Mutating a nanobody against an anti-sigma factor antagonist

The target, an anti-sigma factor antagonist from Peptoniphilaceae: MSFQIARQYDEDENLLVLKPKGELDITSTPDFKRVGEREYEKYKTDILINAEDLIYMDSTGLGAFIYLLKLCKDDNKKIKIINMKKSIRKLFTITQLDNLFIFEGEENE

The starting nanobody, numbered sequentially rather than by an antibody scheme: QVQLQESGGGLVQAGDSLRLSCTTSGSSRRPAWLGWFRQAPGEEREFGASIYGDSLTLYADSVKGRFTISRDNAKNTVYLQMNSLKAEDTAVYYCAALYGAPVPGGEPSFYWGQGTQVTVSS

The predicted pose of the binder on its target:
Amino acid sequence: MSFQIARQYDEDENLLVLKPKGELDITSTPDFKRVGEREYEKYKTDILINAEDLIYMDSTGLGAFIYLLKLCKDDNKKIKIINMKKSIRKLFTITQLDNLFIFEGEENE
Amino acid sequence: QVQLQESGGGLVQAGDSLRLSCTTSGSSRRPAWLGWFRQAPGEEREFGASIYGDSLTLYADSVKGRFTISRDNAKNTVYLQMNSLKAEDTAVYYCAALYGAPVPGGEPSFYWGQGTQVTVSS
Repeated sequence: MSFQIARQYDEDENLLVLKPKGELDITSTPDFKRVGEREYEKYKTDILINAEDLIYMDSTGLGAFIYLLKLCKDDNKKIKIINMKKSIRKLFTITQLDNLFIFEGEENE
Repeated sequence: QVQLQESGGGLVQAGDSLRLSCTTSGSSRRPAWLGWFRQAPGEEREFGASIYGDSLTLYADSVKGRFTISRDNAKNTVYLQMNSLKAEDTAVYYCAALYGAPVPGGEPSFYWGQGTQVTVSS
């Protein structure tokens, strides 16, 4: 399954929305990281990541989330994550990085 | 079995520097992520600093600019250089490591060290 990432700037909320789809692993993480950085540098706003279509992520994908978080923290911006599957959210909870991201919405099974 | 061993803690004066070390062993794979956490008496364990891969570092606001995390892969060691120490930095410091799943769809594995005490007197 190929990885895709939808992106939208919500002008009314001044919010960058990213929606990764598929599997985040060693082959797809460079694309996610590159697109996320490009869009963030363009708008410099808080980021909402809608993970409803993210079906798998390994530690390589975690690295991309950490990279984006660092960019945001340096500008006092935040990352909110919604709809992330429980199995994927586990990488954030066991590292306690879930205290640095804002998680809202239901965990998918 | 993966083991993490911290060292370098001790009693120092406010304004001093201290370097903590954590050596990982028991796996042929390198951890994807290494972190330092700390726990003051009566408090929950809190994030201090982490390094993903070789250079992607992240710091808690309370230590940013004073602490530096780094790793030496040849020595299987992660360091925390702590400068300009304050009484508020007094805590047990814990090293942690995340190893990614060995195969796609597998489970990550996460390990804590036993901790090293840092005490900063004024």

The site was mostly helical. It combined nonpolar target residues (Ile66, Leu91, Ile94, Leu97, Leu100) with a polar stretch at Asp58, Ser59 and Thr60 and a charged edge at Lys70, Lys73 and Asp74. All structures and binding effects here came from computational prediction, not laboratory measurement. Each mutant was built on the baseline, the best design up to that point.

1. A32D with A101R and S109K was evaluated for predicted binding, and the call was unfavorable. In CDR1, Asp32 hydrogen-bonded to target Ser59, which alanine had only grazed. In CDR3, Arg101 made new salt bridges to target Glu23 and Asp25, while position 109 stayed unengaged. The binder's Tyr52 lost target Ile66, but the contacts did not clearly explain the decline.

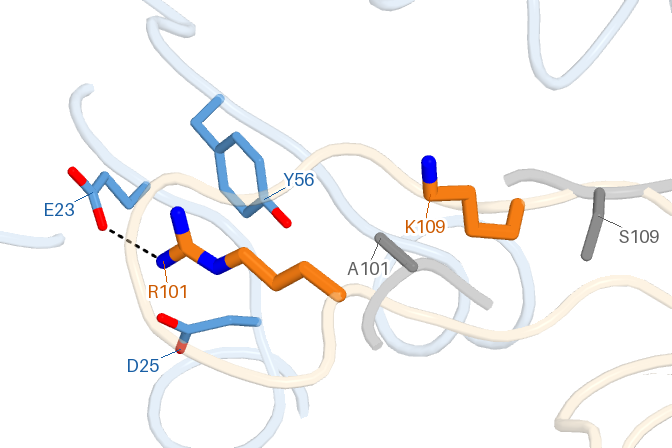
A101R and S109K with target Glu23, Asp25 and Tyr56, showing old side chains in gray, new ones in orange and target residues in blue. Each close-up shows one of several predicted models, with close polar atoms joined by dashes; the text counts only contacts that most of the models share.

2. Checked in silico, A32D with A101R looked like a downgrade. The same hydrogen bond and salt bridges formed, and the binder's Tyr52 again left target Ile66. Omitting S109K therefore did not rescue the pair.

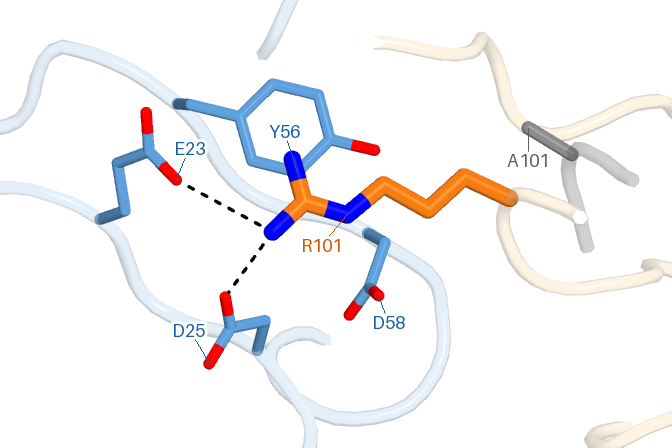
A101R with target Glu23, Asp25, Tyr56 and Asp58.

3. Introducing A101R and P108D raised predicted affinity. Arg101 now bridged target Asp25 and Asp58 and hydrogen-bonded to target Tyr56. Also in CDR3, Asp108 traded proline's contact with target Leu91 for hydrogen bonds to the backbone and side chain of target Ser59. Both plausibly suited this polar stretch, and the pair entered the baseline together.

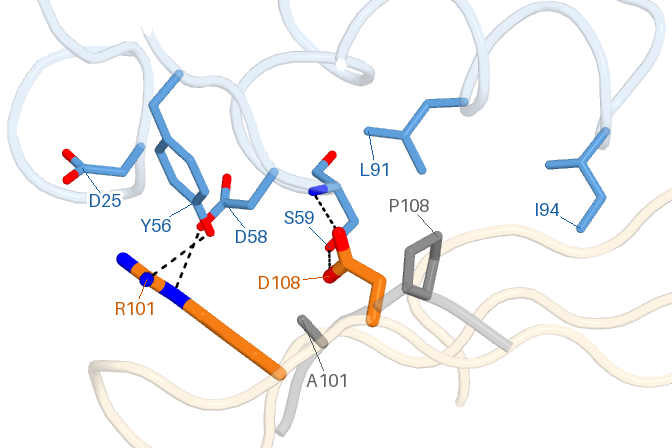
P108D and A101R with target Asp25, Tyr56, Asp58 and Ser59.

4. The R101S, D108P and F110L mutant was predicted to lose affinity. Ser101 made no lasting contact, and Pro108 returned to target Leu91, so both residues' polar links vanished. Leu110 kept only Ile94 of phenylalanine's two target partners, Ile94 and Thr95. Any of these losses could have contributed.

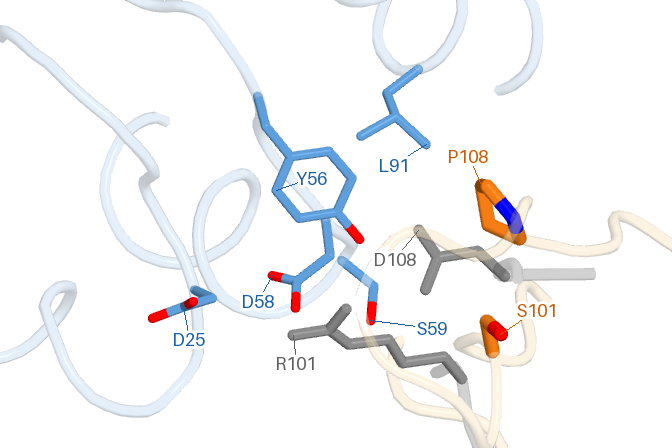
D108P and R101S with target Asp25, Tyr56, Asp58, Ser59 and Leu91.

5. Incorporating A32G, S50M and Y52S sharply reduced expected affinity, and the model could not place the binder reliably. In CDR2, Tyr52 had hydrogen-bonded to the backbone of target Ser59 and rested against target Gly63 and Ile66. Serine was probably too short to replace it, though methionine might also have crowded position 50, near target Leu97.

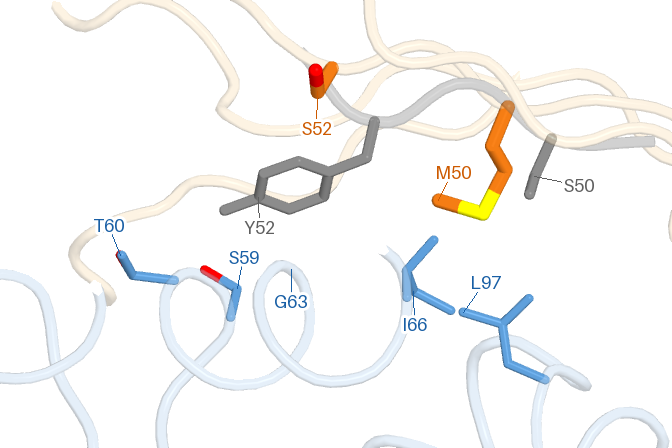
Y52S and S50M with target Ser59, Gly63, Ile66 and Leu97.

6. For Y52T with L58E and L98V, the computed verdict was strongly unfavorable, with no dependable docking. Besides removing the tyrosine ring, the mutant put a charge where the binder's Leu58 had met target Ile66, Leu69, Lys70 and Leu100, a largely nonpolar setting. It also shortened Leu98, which had touched target Ser59 and Leu91.

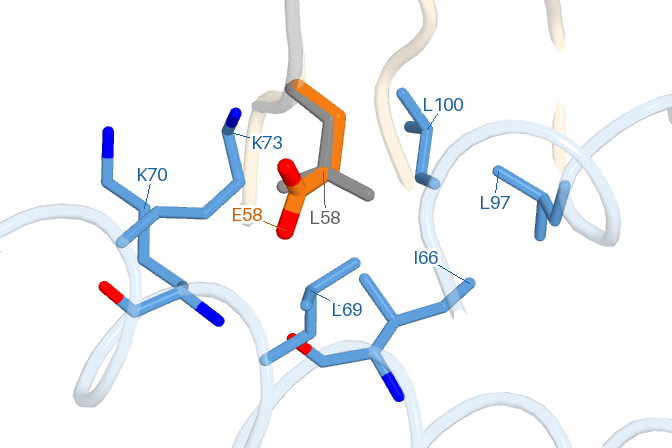
L58E, laid onto the earlier pose, with target Ile66, Leu69, Lys70 and Leu100.

7. F110S alone looked like a downgrade in silico. Phenylalanine had lain against target Ile94 and Thr95, whereas serine hardly reached Ile94. The binder's Tyr52 and Leu58 also lost target Ile66. A small polar group seemed a poor partner for the branched hydrocarbon of Ile94.

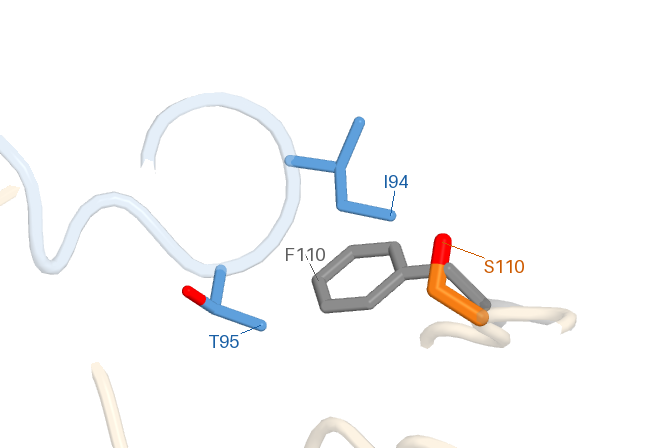
F110S with target Ile94 and Thr95.

8. Introducing L56I, Y59F and D108Y lowered predicted affinity steeply. In CDR2, Ile56 kept target Ile66 and Tyr67 but lost Lys70, and position 59 remained peripheral. Tyr108 abandoned aspartate's hydrogen bonds to target Ser59 and leaned on target Leu91 and Ile94. That exchange was the likeliest cause, although it was not tested alone.

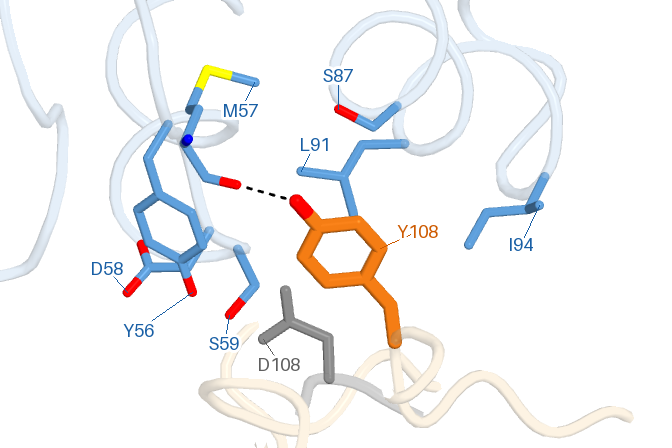
D108Y with target Asp58, Ser59, Leu91 and Ile94.

9. The A32G, Y52T and R101K mutant was expected to lose affinity. Gly32 gained a backbone hydrogen bond to target Ser59, but Thr52 lost tyrosine's bond there and only brushed target Gly63 and Ile66. Lys101 paired with target Glu23 instead of Asp25 and Asp58, so keeping the charge did not preserve arginine's network.

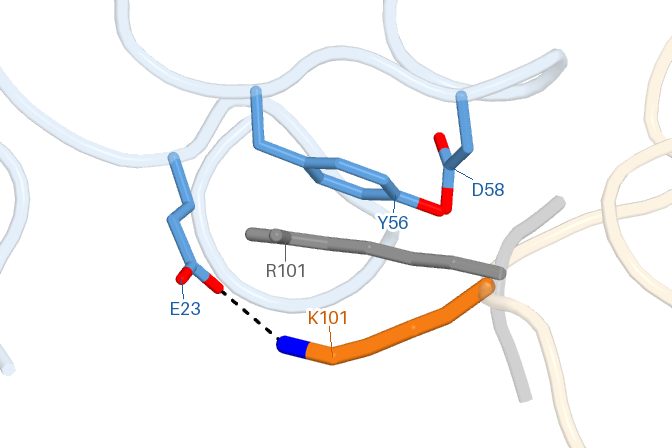
R101K, with the old binder laid onto the new pose, beside target Glu23, Tyr56 and Asp58.

10. Incorporating Y52D and L56F greatly reduced modelled affinity and left the binding geometry uncertain. A short carboxylate replaced the ring over target Gly63 and Ile66, where it would probably be costly to bury. Phenylalanine added bulk where leucine had fitted against target Ile66, Tyr67 and Lys70.

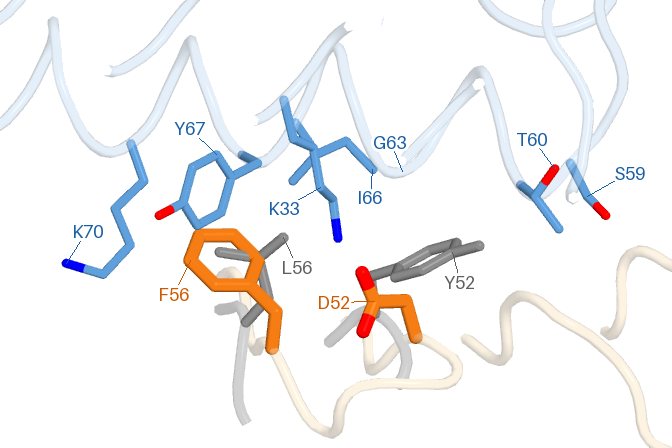
L56F and Y52D with target Ser59, Gly63, Ile66, Tyr67 and Lys70.

11. L56Y with D108E was evaluated, and the prediction was neutral. The binder shifted, and its Tyr56 met target Ile66, Leu97 and Leu100, leaving Tyr67 and Lys70. Glu108 kept the hydrogen bonds to target Ser59 but sat near the like charge of target Asp58. Gains and losses may have cancelled, and the baseline stayed unchanged.

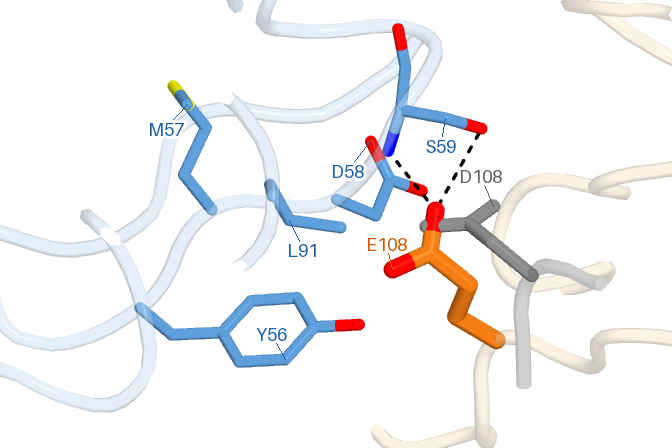
D108E with target Asp58, Ser59 and Leu91.

12. Checked computationally, A32D with G100R and F110A looked like an upgrade. Asp32 hydrogen-bonded to target Ser59, and Arg100 reached target Thr60, where glycine had only skimmed Ser59. Ala110 gave up target Thr95 but kept a nonpolar contact with Ile94, and the binder's Leu98 picked up Thr95. All three were carried forward, their separate contributions unresolved.

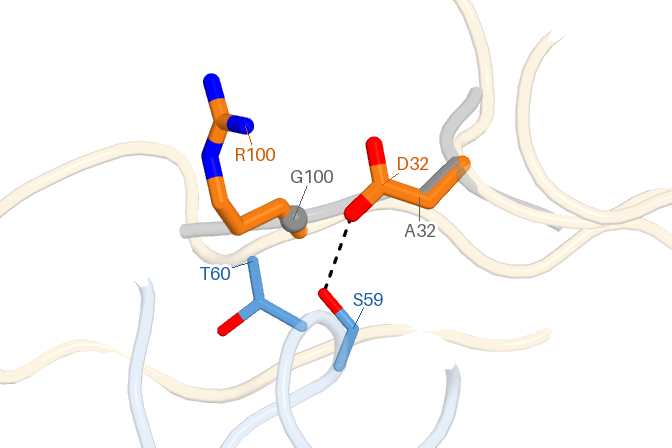
G100R and A32D with target Ser59 and Thr60.

13. Introducing Y52P, L56H and L58F severely lowered predicted affinity, and no trustworthy complex emerged. Proline could not supply tyrosine's hydrogen bond to target Ser59. The other mutations replaced leucines that had rested on target Ile66 and Tyr67, and on Lys70 and Lys73, disturbing much of the CDR2 surface at once.

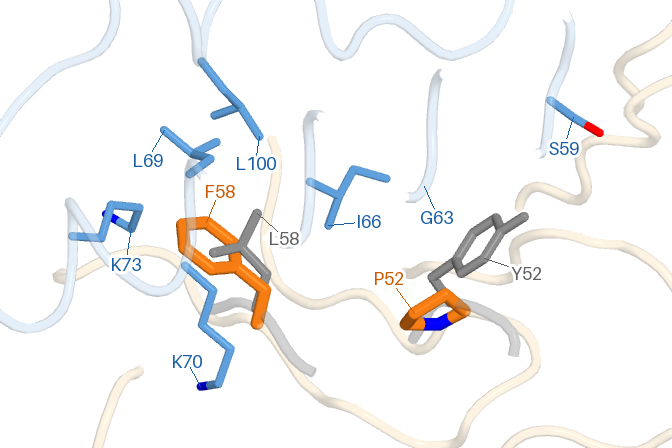
L58F and Y52P, laid onto the earlier pose, with target Ser59, Gly63, Ile66, Lys70 and Lys73.

14. The D108E mutant was predicted to lose affinity. Aspartate had bonded to the backbone of target Ser59 and touched target Leu91, while glutamate held no stable contact. Glutamate had kept its Ser59 bonds in mutant 11, so the extra methylene appeared tolerable only in some surroundings.

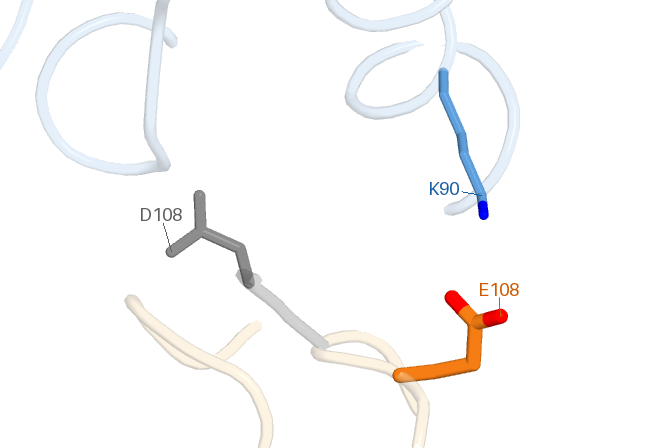
D108E, with the old binder laid onto the new pose, beside target Lys90.

15. Incorporating P102R boosted predicted affinity, and it joined the baseline. Neither proline nor arginine at this CDR3 position touched the target consistently, so contacts offered no explanation. Altered loop flexibility or longer-range electrostatics were possibilities only.

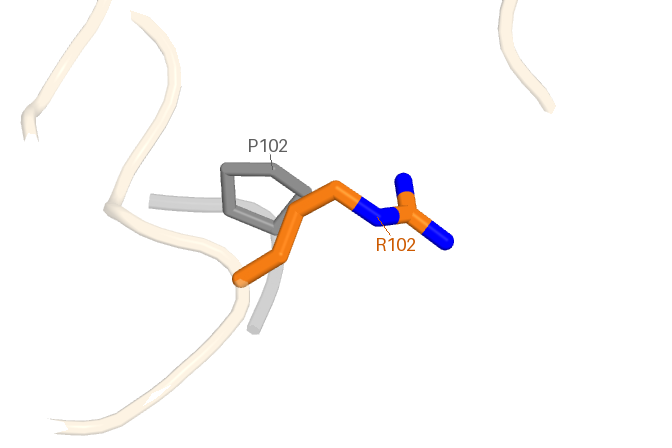
P102R, with no target residue close enough to be drawn.

16. For Y52I alone, the computed call was strongly unfavorable. Isoleucine contacted target Gly63 and Ile66 but lost tyrosine's packing and hydrogen bond at target Ser59. The binder's Phe47 also lost target Leu100, and its Thr57 lost a bond to target Lys70. Nonpolar bulk apparently could not stand in for a ring bearing a hydroxyl.

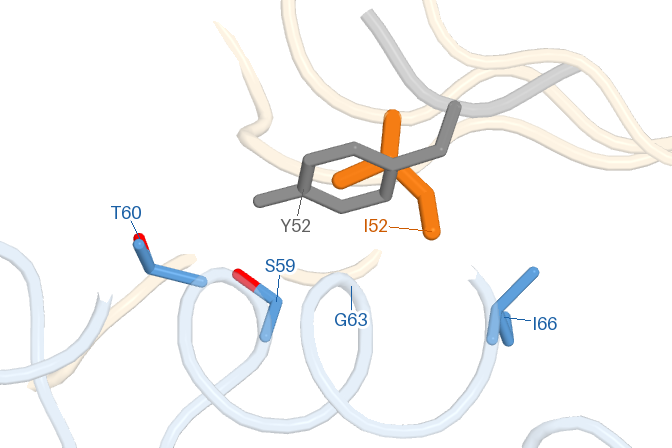
Y52I with target Ser59, Thr60, Gly63 and Ile66.

17. Y52T with L58E and R100W looked like a major downgrade in silico, with no reliable placement. It removed the tyrosine at target Ser59, the leucine against target Lys70 and Lys73, and the arginine on target Thr60. Those lysines might have welcomed glutamate, but any benefit was invisible in this combination.

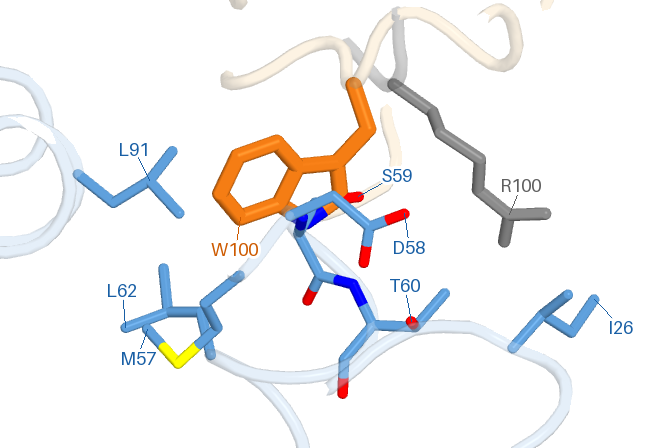
R100W, laid onto the earlier pose, with target Asp58, Ser59 and Thr60.

The best design was mutant 15, carrying A32D, G100R, A101R, P102R, P108D and F110A. It was predicted to bind far better than the start, with a confidently modelled interface.

Its sequence: QVQLQESGGGLVQAGDSLRLSCTTSGSSRRPDWLGWFRQAPGEEREFGASIYGDSLTLYADSVKGRFTISRDNAKNTVYLQMNSLKAEDTAVYYCAALYRRRVPGGEDSAYWGQGTQVTVSS

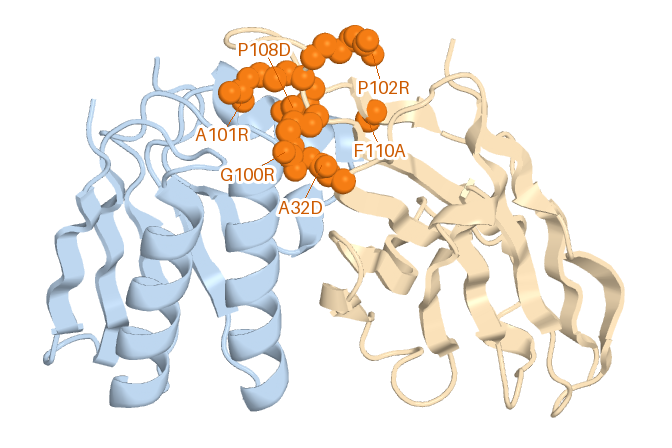
The final complex, with the target pale blue, the binder pale orange and side chains that differ from the start as orange spheres.

The predictions favored a binder that surrounded target Ser59 with hydrogen-bonding partners: Tyr52, whose every replacement came in a poorer mutant, the short carboxylate of Asp108, and Asp32, which succeeded only in one combination. Arg101 complemented target Tyr56 and Asp58, Arg100 lay against target Thr60, and Arg102 helped without direct contact.

Elsewhere, the favored design kept leucines at binder positions 56 and 58 along the target helix spanning Ile66 to Lys73. Its Trp33, Phe37, Phe47, Leu98 and Trp112, with a nonpolar residue as small as alanine at 110, covered the target from Ile94 to Leu100. Binder Asp61, Lys64 and Glu107 paired with target Lys73, Asp74 and Lys90, respectively, though these pairs were never varied. The predictions argued against replacing Tyr52, lengthening Asp108, putting serine at 110, or assuming that new salt bridges alone would improve a design.